User: A phenylalanine on one target helix sits against a cluster of nonpolar side chains from my 64-residue minibinder. The target is an HTH merR-type domain-containing protein from Lentilactobacillus.

Target: MGNPIGKFMDTDNLIFGIGQVSKITGVSSRSLRYWESQGYISTLKSDNEKQTSRQYNVQNLLKIFRIKHFQDEGYTLQGAVEQALKLQEQLPIVKHFMENQIQDIIIEEDRGIIDFGFVDDSKKQKILGIVDRNANSHFEIQDV

Starting binder: SRELTFEEFIELADEVLEELNEDAHPAVMAALQIFGFGLVKRREDVERVLRLLIEVEREQRERQ

Co-folded model of the target and the binder:
Amino acid sequence: MGNPIGKFMDTDNLIFGIGQVSKITGVSSRSLRYWESQGYISTLKSDNEKQTSRQYNVQNLLKIFRIKHFQDEGYTLQGAVEQALKLQEQLPIVKHFMENQIQDIIIEEDRGIIDFGFVDDSKKQKILGIVDRNANSHFEIQDV
Amino acid sequence: SRELTFEEFIELADEVLEELNEDAHPAVMAALQIFGFGLVKRREDVERVLRLLIEVEREQRERQ
Repeated sequence: MGNPIGKFMDTDNLIFGIGQVSKITGVSSRSLRYWESQGYISTLKSDNEKQTSRQYNVQNLLKIFRIKHFQDEGYTLQGAVEQALKLQEQLPIVKHFMENQIQDIIIEEDRGIIDFGFVDDSKKQKILGIVDRNANSHFEIQDV
Repeated sequence: SRELTFEEFIELADEVLEELNEDAHPAVMAALQIFGFGLVKRREDVERVLRLLIEVEREQRERQ
């Protein structure tokens, strides 16, 4: 049984040029170069110093999207960068929690069930996440 | 101009992959991350991003 959250991390082999990133995100190439020069974003470094174009992976692309998202919400560039960094610091915590707490994923005809394990050390109750066919979800406590 | 649901995203991805006769798993997973974090919400914007990501993956494969 695979780790469902780990599949989000298997996109790092996609590589983008600056023009592609600009088209995808709507951030101009001039802005992307400026953001990099200020240290707000990073690019993939090549050991080949003759390479003249910037390369980005999916994680770089997501950072750019986050900065743009906060700019569109009305933050200044520096404020948007700060918010994007705060979110980036929180994601590993979410990942570790999900990886450690999800015990099983059970597919039923009408719904999916995520087994989050026992409420506490008494092991009398489980926490279940219920997801129906319409992607509506809720938690249930189930006596064991 | 409604916000896309997760089920609608999956249907959109399947339709686009079938239309393009592609099996672009990395591009779909990247689009899912962008959509799932709420960075792009409307169907038209999600489709545009997805198609661009698939194009990038196709171009990268052709260079190999």

What does V16→I do to the binder?

Expert: Every structure and outcome here is a computed prediction, and none comes from an experiment. V16→I leaves predicted binding unchanged. Neither side chain makes lasting contact with the target from this spot in the binder's first helix. The starting sequence remains the working design, on which each new variant is built.

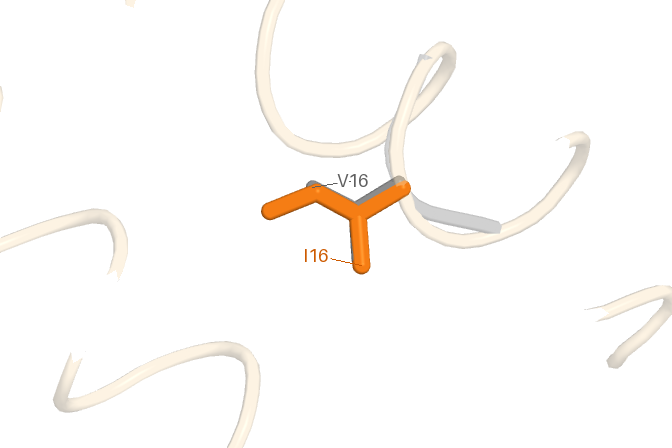
V16→I, with the old binder laid onto the new pose, the old side chain gray and the new orange; target residues, blue in close-ups, are too distant to appear. Each close-up shows one of several predicted models, with close polar atoms joined by dashes; a bond that most other predictions lack is treated as absent in the text.

User: What about L39→N?

Expert: This swap is predicted to be deleterious. From a binder loop, leucine nestles against target F65, R66 and H69. The variant cannot be placed reliably, so its contacts are unknown, but a small polar amide probably replaces that packing poorly.

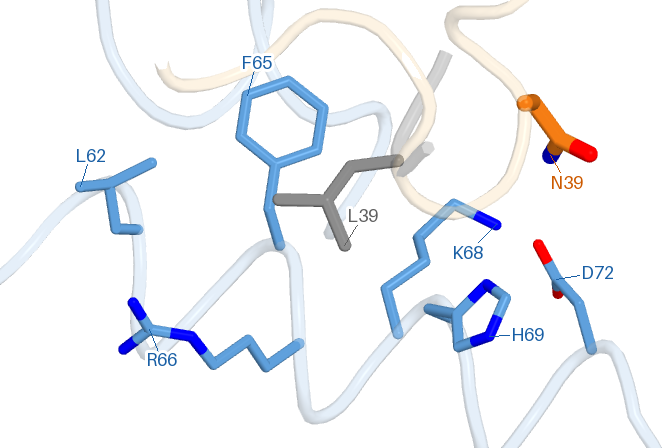
L39→N, laid onto the earlier design's pose, near target F65, R66 and H69.

User: And E57→I?

Expert: Predicted binding is reduced. Glutamate in the binder's third helix lies against target L14. Isoleucine might seem a natural partner for leucine, but the variant's placement is uncertain, leaving no contacts to explain the loss.

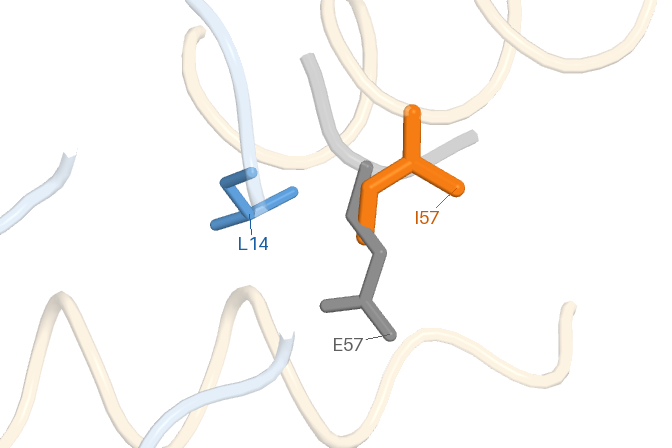
E57→I, shown with target L14.

User: How does A30→V fare?

Expert: It is predicted to be neutral, so alanine stays. In the binder's second helix, valine keeps alanine's contact with target V58 and also reaches T11. There appears to be room for extra bulk, but no reward for it.

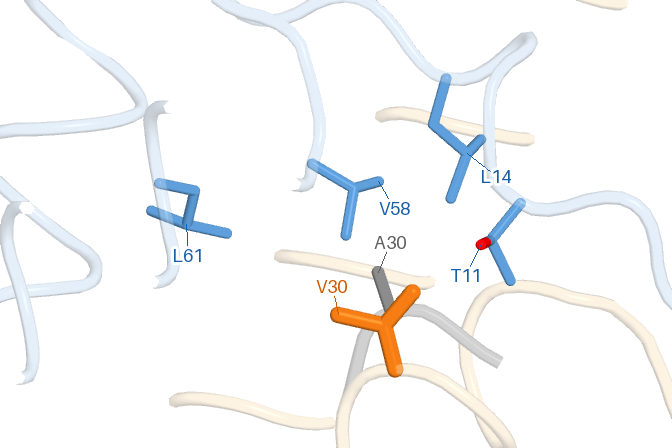
A30→V near target T11, L14, V58 and L61.

User: What happens with P26→Q?

Expert: Predicted binding is improved, and this becomes the working design. Proline, in the second helix, touches target L14. Glutamine spreads across T11, N13 and L14 of that target loop and hydrogen-bonds to the N13 backbone. A longer, more flexible side chain may fit the loop better.

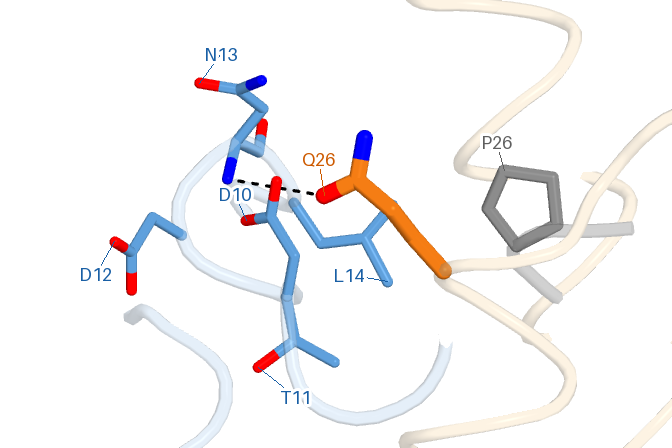
P26→Q beside target residues D10 through L14.

User: And M29→G?

Expert: The variant is a better predicted binder, so the swap joins the working design. Methionine in the second helix rests on target F8, whereas glycine only grazes F8 and T11. These contacts do not explain the gain, though removing the side chain might let neighbouring residues settle more comfortably.

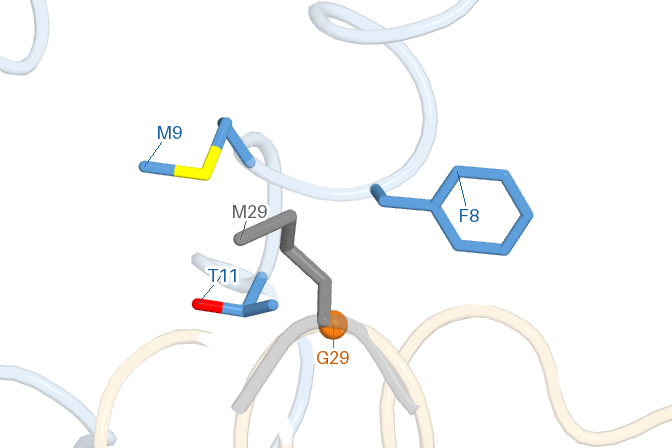
M29→G with target F8, M9 and T11.

User: What does V49→M do?

Expert: Expected affinity is about the same, and valine stays. From the third helix, valine brushes target I24 and F65. Methionine sits more fully against F65, and binder I34 gains contact with target L62, but the added packing brings no evident advantage.

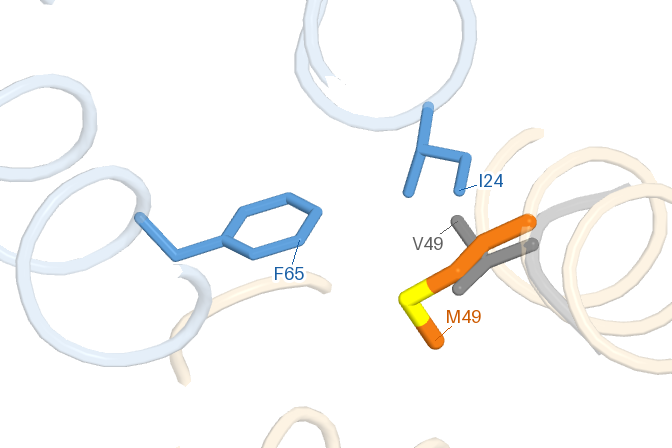
V49→M near target I24 and F65.

User: How about F37→E?

Expert: This swap is expected to enhance affinity and enters the working design. Phenylalanine in the second helix leans on target L91 and V94. Glutamate trades those nonpolar contacts for a salt bridge with target R66, suggesting that pairing with this positive charge is worth more than the aromatic packing.

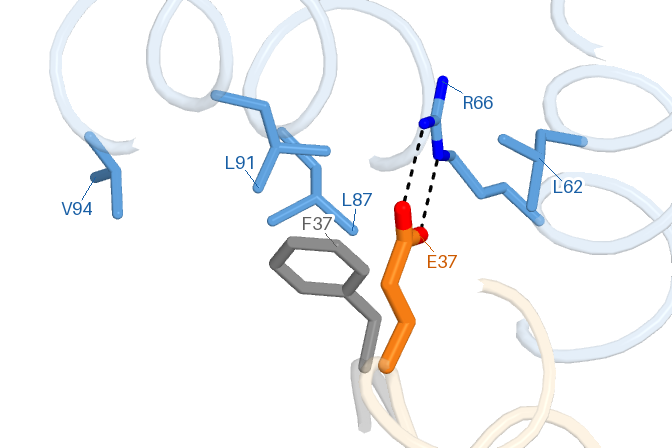
F37→E with target R66, L91 and V94.

User: And L52→F?

Expert: By the model, this variant is less likely to bind. Leucine in the third helix meets target K23 and I24, while phenylalanine meets F16, Q20 and I24. Binder V49 shifts from target F65 to I24, binder V56 loses target Q20, and binder Q26 loses a hydrogen bond it makes to the target's L14 backbone in the working design. The larger ring seems to disturb the surrounding fit.

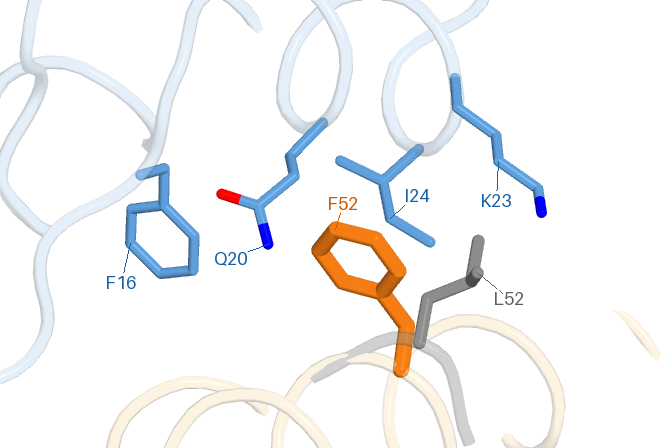
L52→F among target F16, Q20, K23 and I24.

User: What comes of V49→A?

Expert: It gives a poorer predicted binder. In the working design, valine now rests against target F65, while alanine holds no consistent contact. Since methionine is tolerated, the position probably needs enough length to reach that ring.

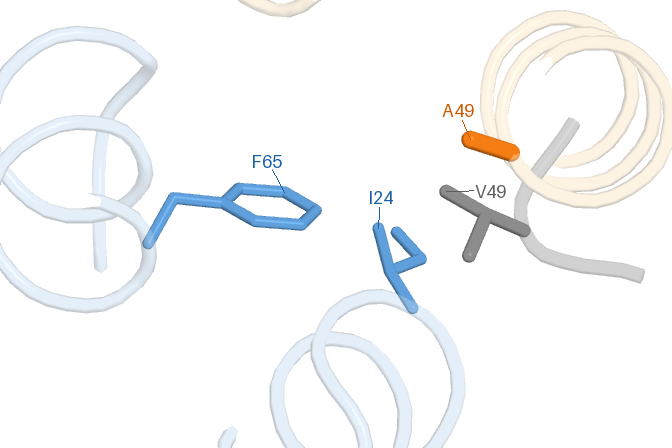
V49→A, shown with target I24 and F65.

User: What about V56→L?

Expert: The swap is expected to reduce affinity. Valine in the third helix contacts target F16 and Q20, and leucine keeps only F16. Binder H25 picks up target K7, but binder V49 loses target F65. The longer side chain may nudge the helix out of position.

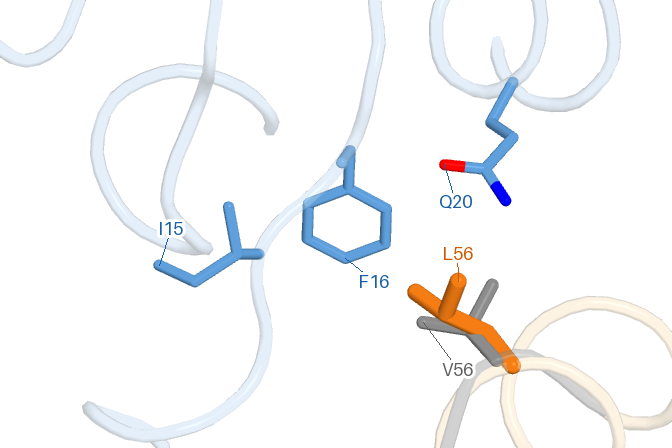
V56→L near target I15, F16 and Q20, with the old binder laid onto the new pose.

User: How does Q26→M compare?

Expert: Predicted binding is essentially unchanged, so glutamine stays. Methionine still touches target N13 and L14, but gives up T11 and both backbone hydrogen bonds, while binder Q33 gains a hydrogen bond to target T11. Glutamine's bonds therefore seem dispensable, or at least replaceable.

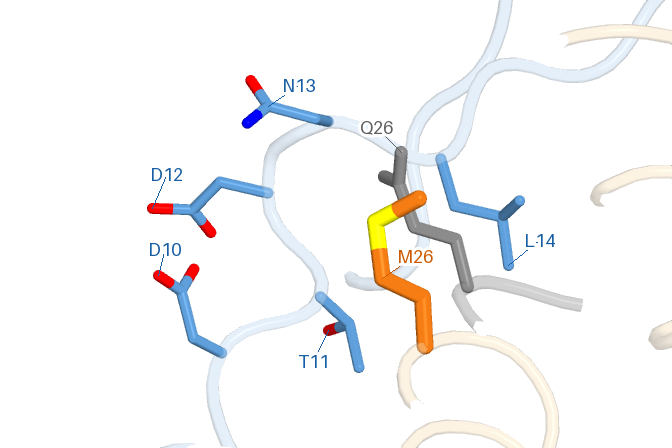
Q26→M beside target residues D10 through L14.

User: And Q26→E?

Expert: This too is predicted to be neutral, and the working design keeps glutamine. Glutamate covers the same target residues, T11, N13 and L14, and hydrogen-bonds to N13 and the L14 backbone. With three different chemistries faring alike, reach or simply the removal of proline may be what counts.

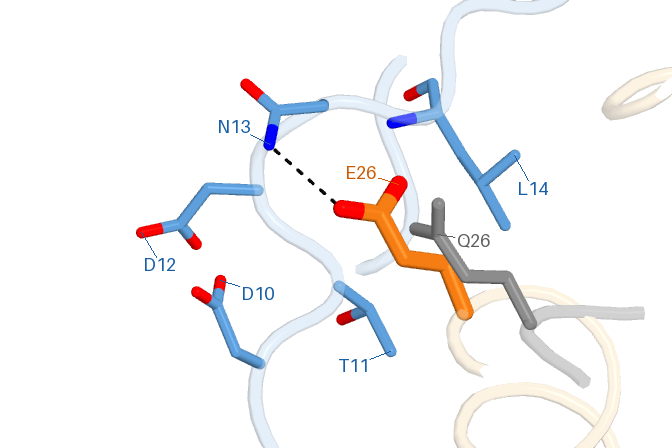
Q26→E beside target residues D10 through L14.

User: What does E37→R do?

Expert: Predicted binding is sharply reduced. The salt bridge to target R66 disappears, arginine merely skims target L91, and binder V49 loses target F65. Placing a positive charge near R66 probably turns attraction into repulsion.

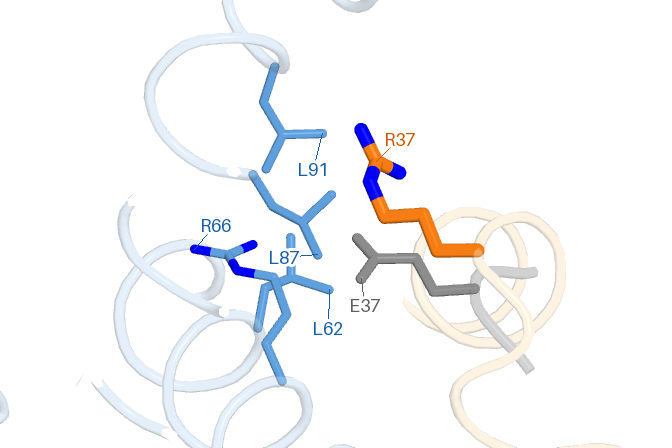
E37→R with target L62, R66, L87 and L91.

User: How about L39→K?

Expert: It is predicted to be strongly deleterious. Lysine keeps target H69 and reaches L87, but abandons F65 and R66. Binder Q26 also loses target T11 and its bond to the L14 backbone. New contacts from binder Q33, I34 and the E37 backbone, to target T11, L62 and R66 respectively, do not compensate. Together with the asparagine variant, this points to a need for a nonpolar side chain here.

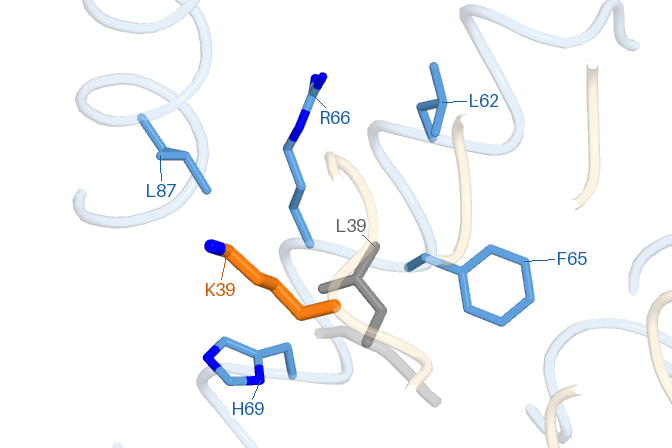
L39→K near target F65, R66, H69 and L87.

User: And E37→K?

Expert: The variant is a far poorer predicted binder. Lysine loses the salt bridge and makes only glancing contact with target L62. Binder Q33, L39 and V49 also part from target M9, R66 and F65, respectively. As with arginine, repulsion from target R66 is the likely cause.

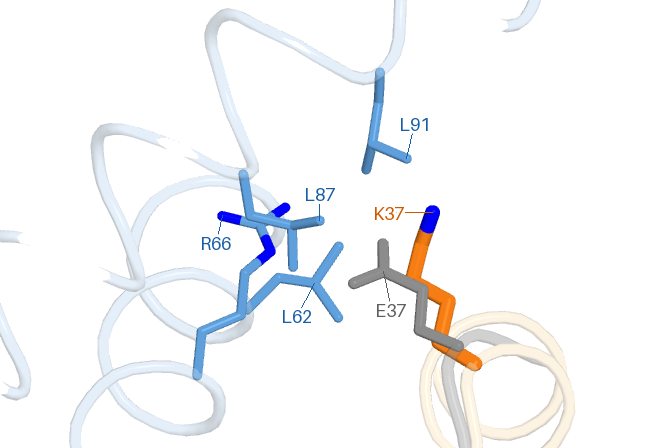
E37→K with target L62, R66, L87 and L91.

User: Which design comes out best overall?

Expert: The working design, P26→Q + M29→G + F37→E, is a far better predicted binder than the start, and its interface is modelled with confidence.

Final binder: SRELTFEEFIELADEVLEELNEDAHQAVGAALQIFGEGLVKRREDVERVLRLLIEVEREQRERQ

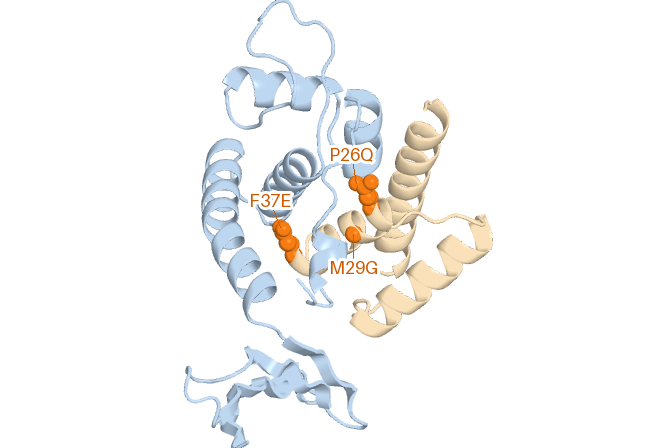
The final complex, with the target pale blue, the binder pale orange and side chains that differ from the start as orange spheres.

User: What does this target want from a binder?

Expert: The predictions favor a nonpolar core with well-placed polar partners. Binder I34, L39, V40 and V49 gather around target F65, with leucine preferred at 39 and something longer than alanine at 49. Binder L53 and V56 cover target F16, and binder L52 meets target K23 and I24.

Binder position 37 does best with a negative charge facing target R66. Along the target loop, glutamine, glutamate and methionine serve about equally at binder position 26, and glutamate is favored over isoleucine at 57. Binder Q60 hydrogen-bonds to that loop's backbone, though no swap tests its importance. Glycine is preferred to methionine at binder position 29, with neighbouring V28 and L32 contacting target F8.

The predictions argue against a positive charge at binder position 37, polar or charged replacements at 39, proline at 26, and extra bulk at 52 or 56.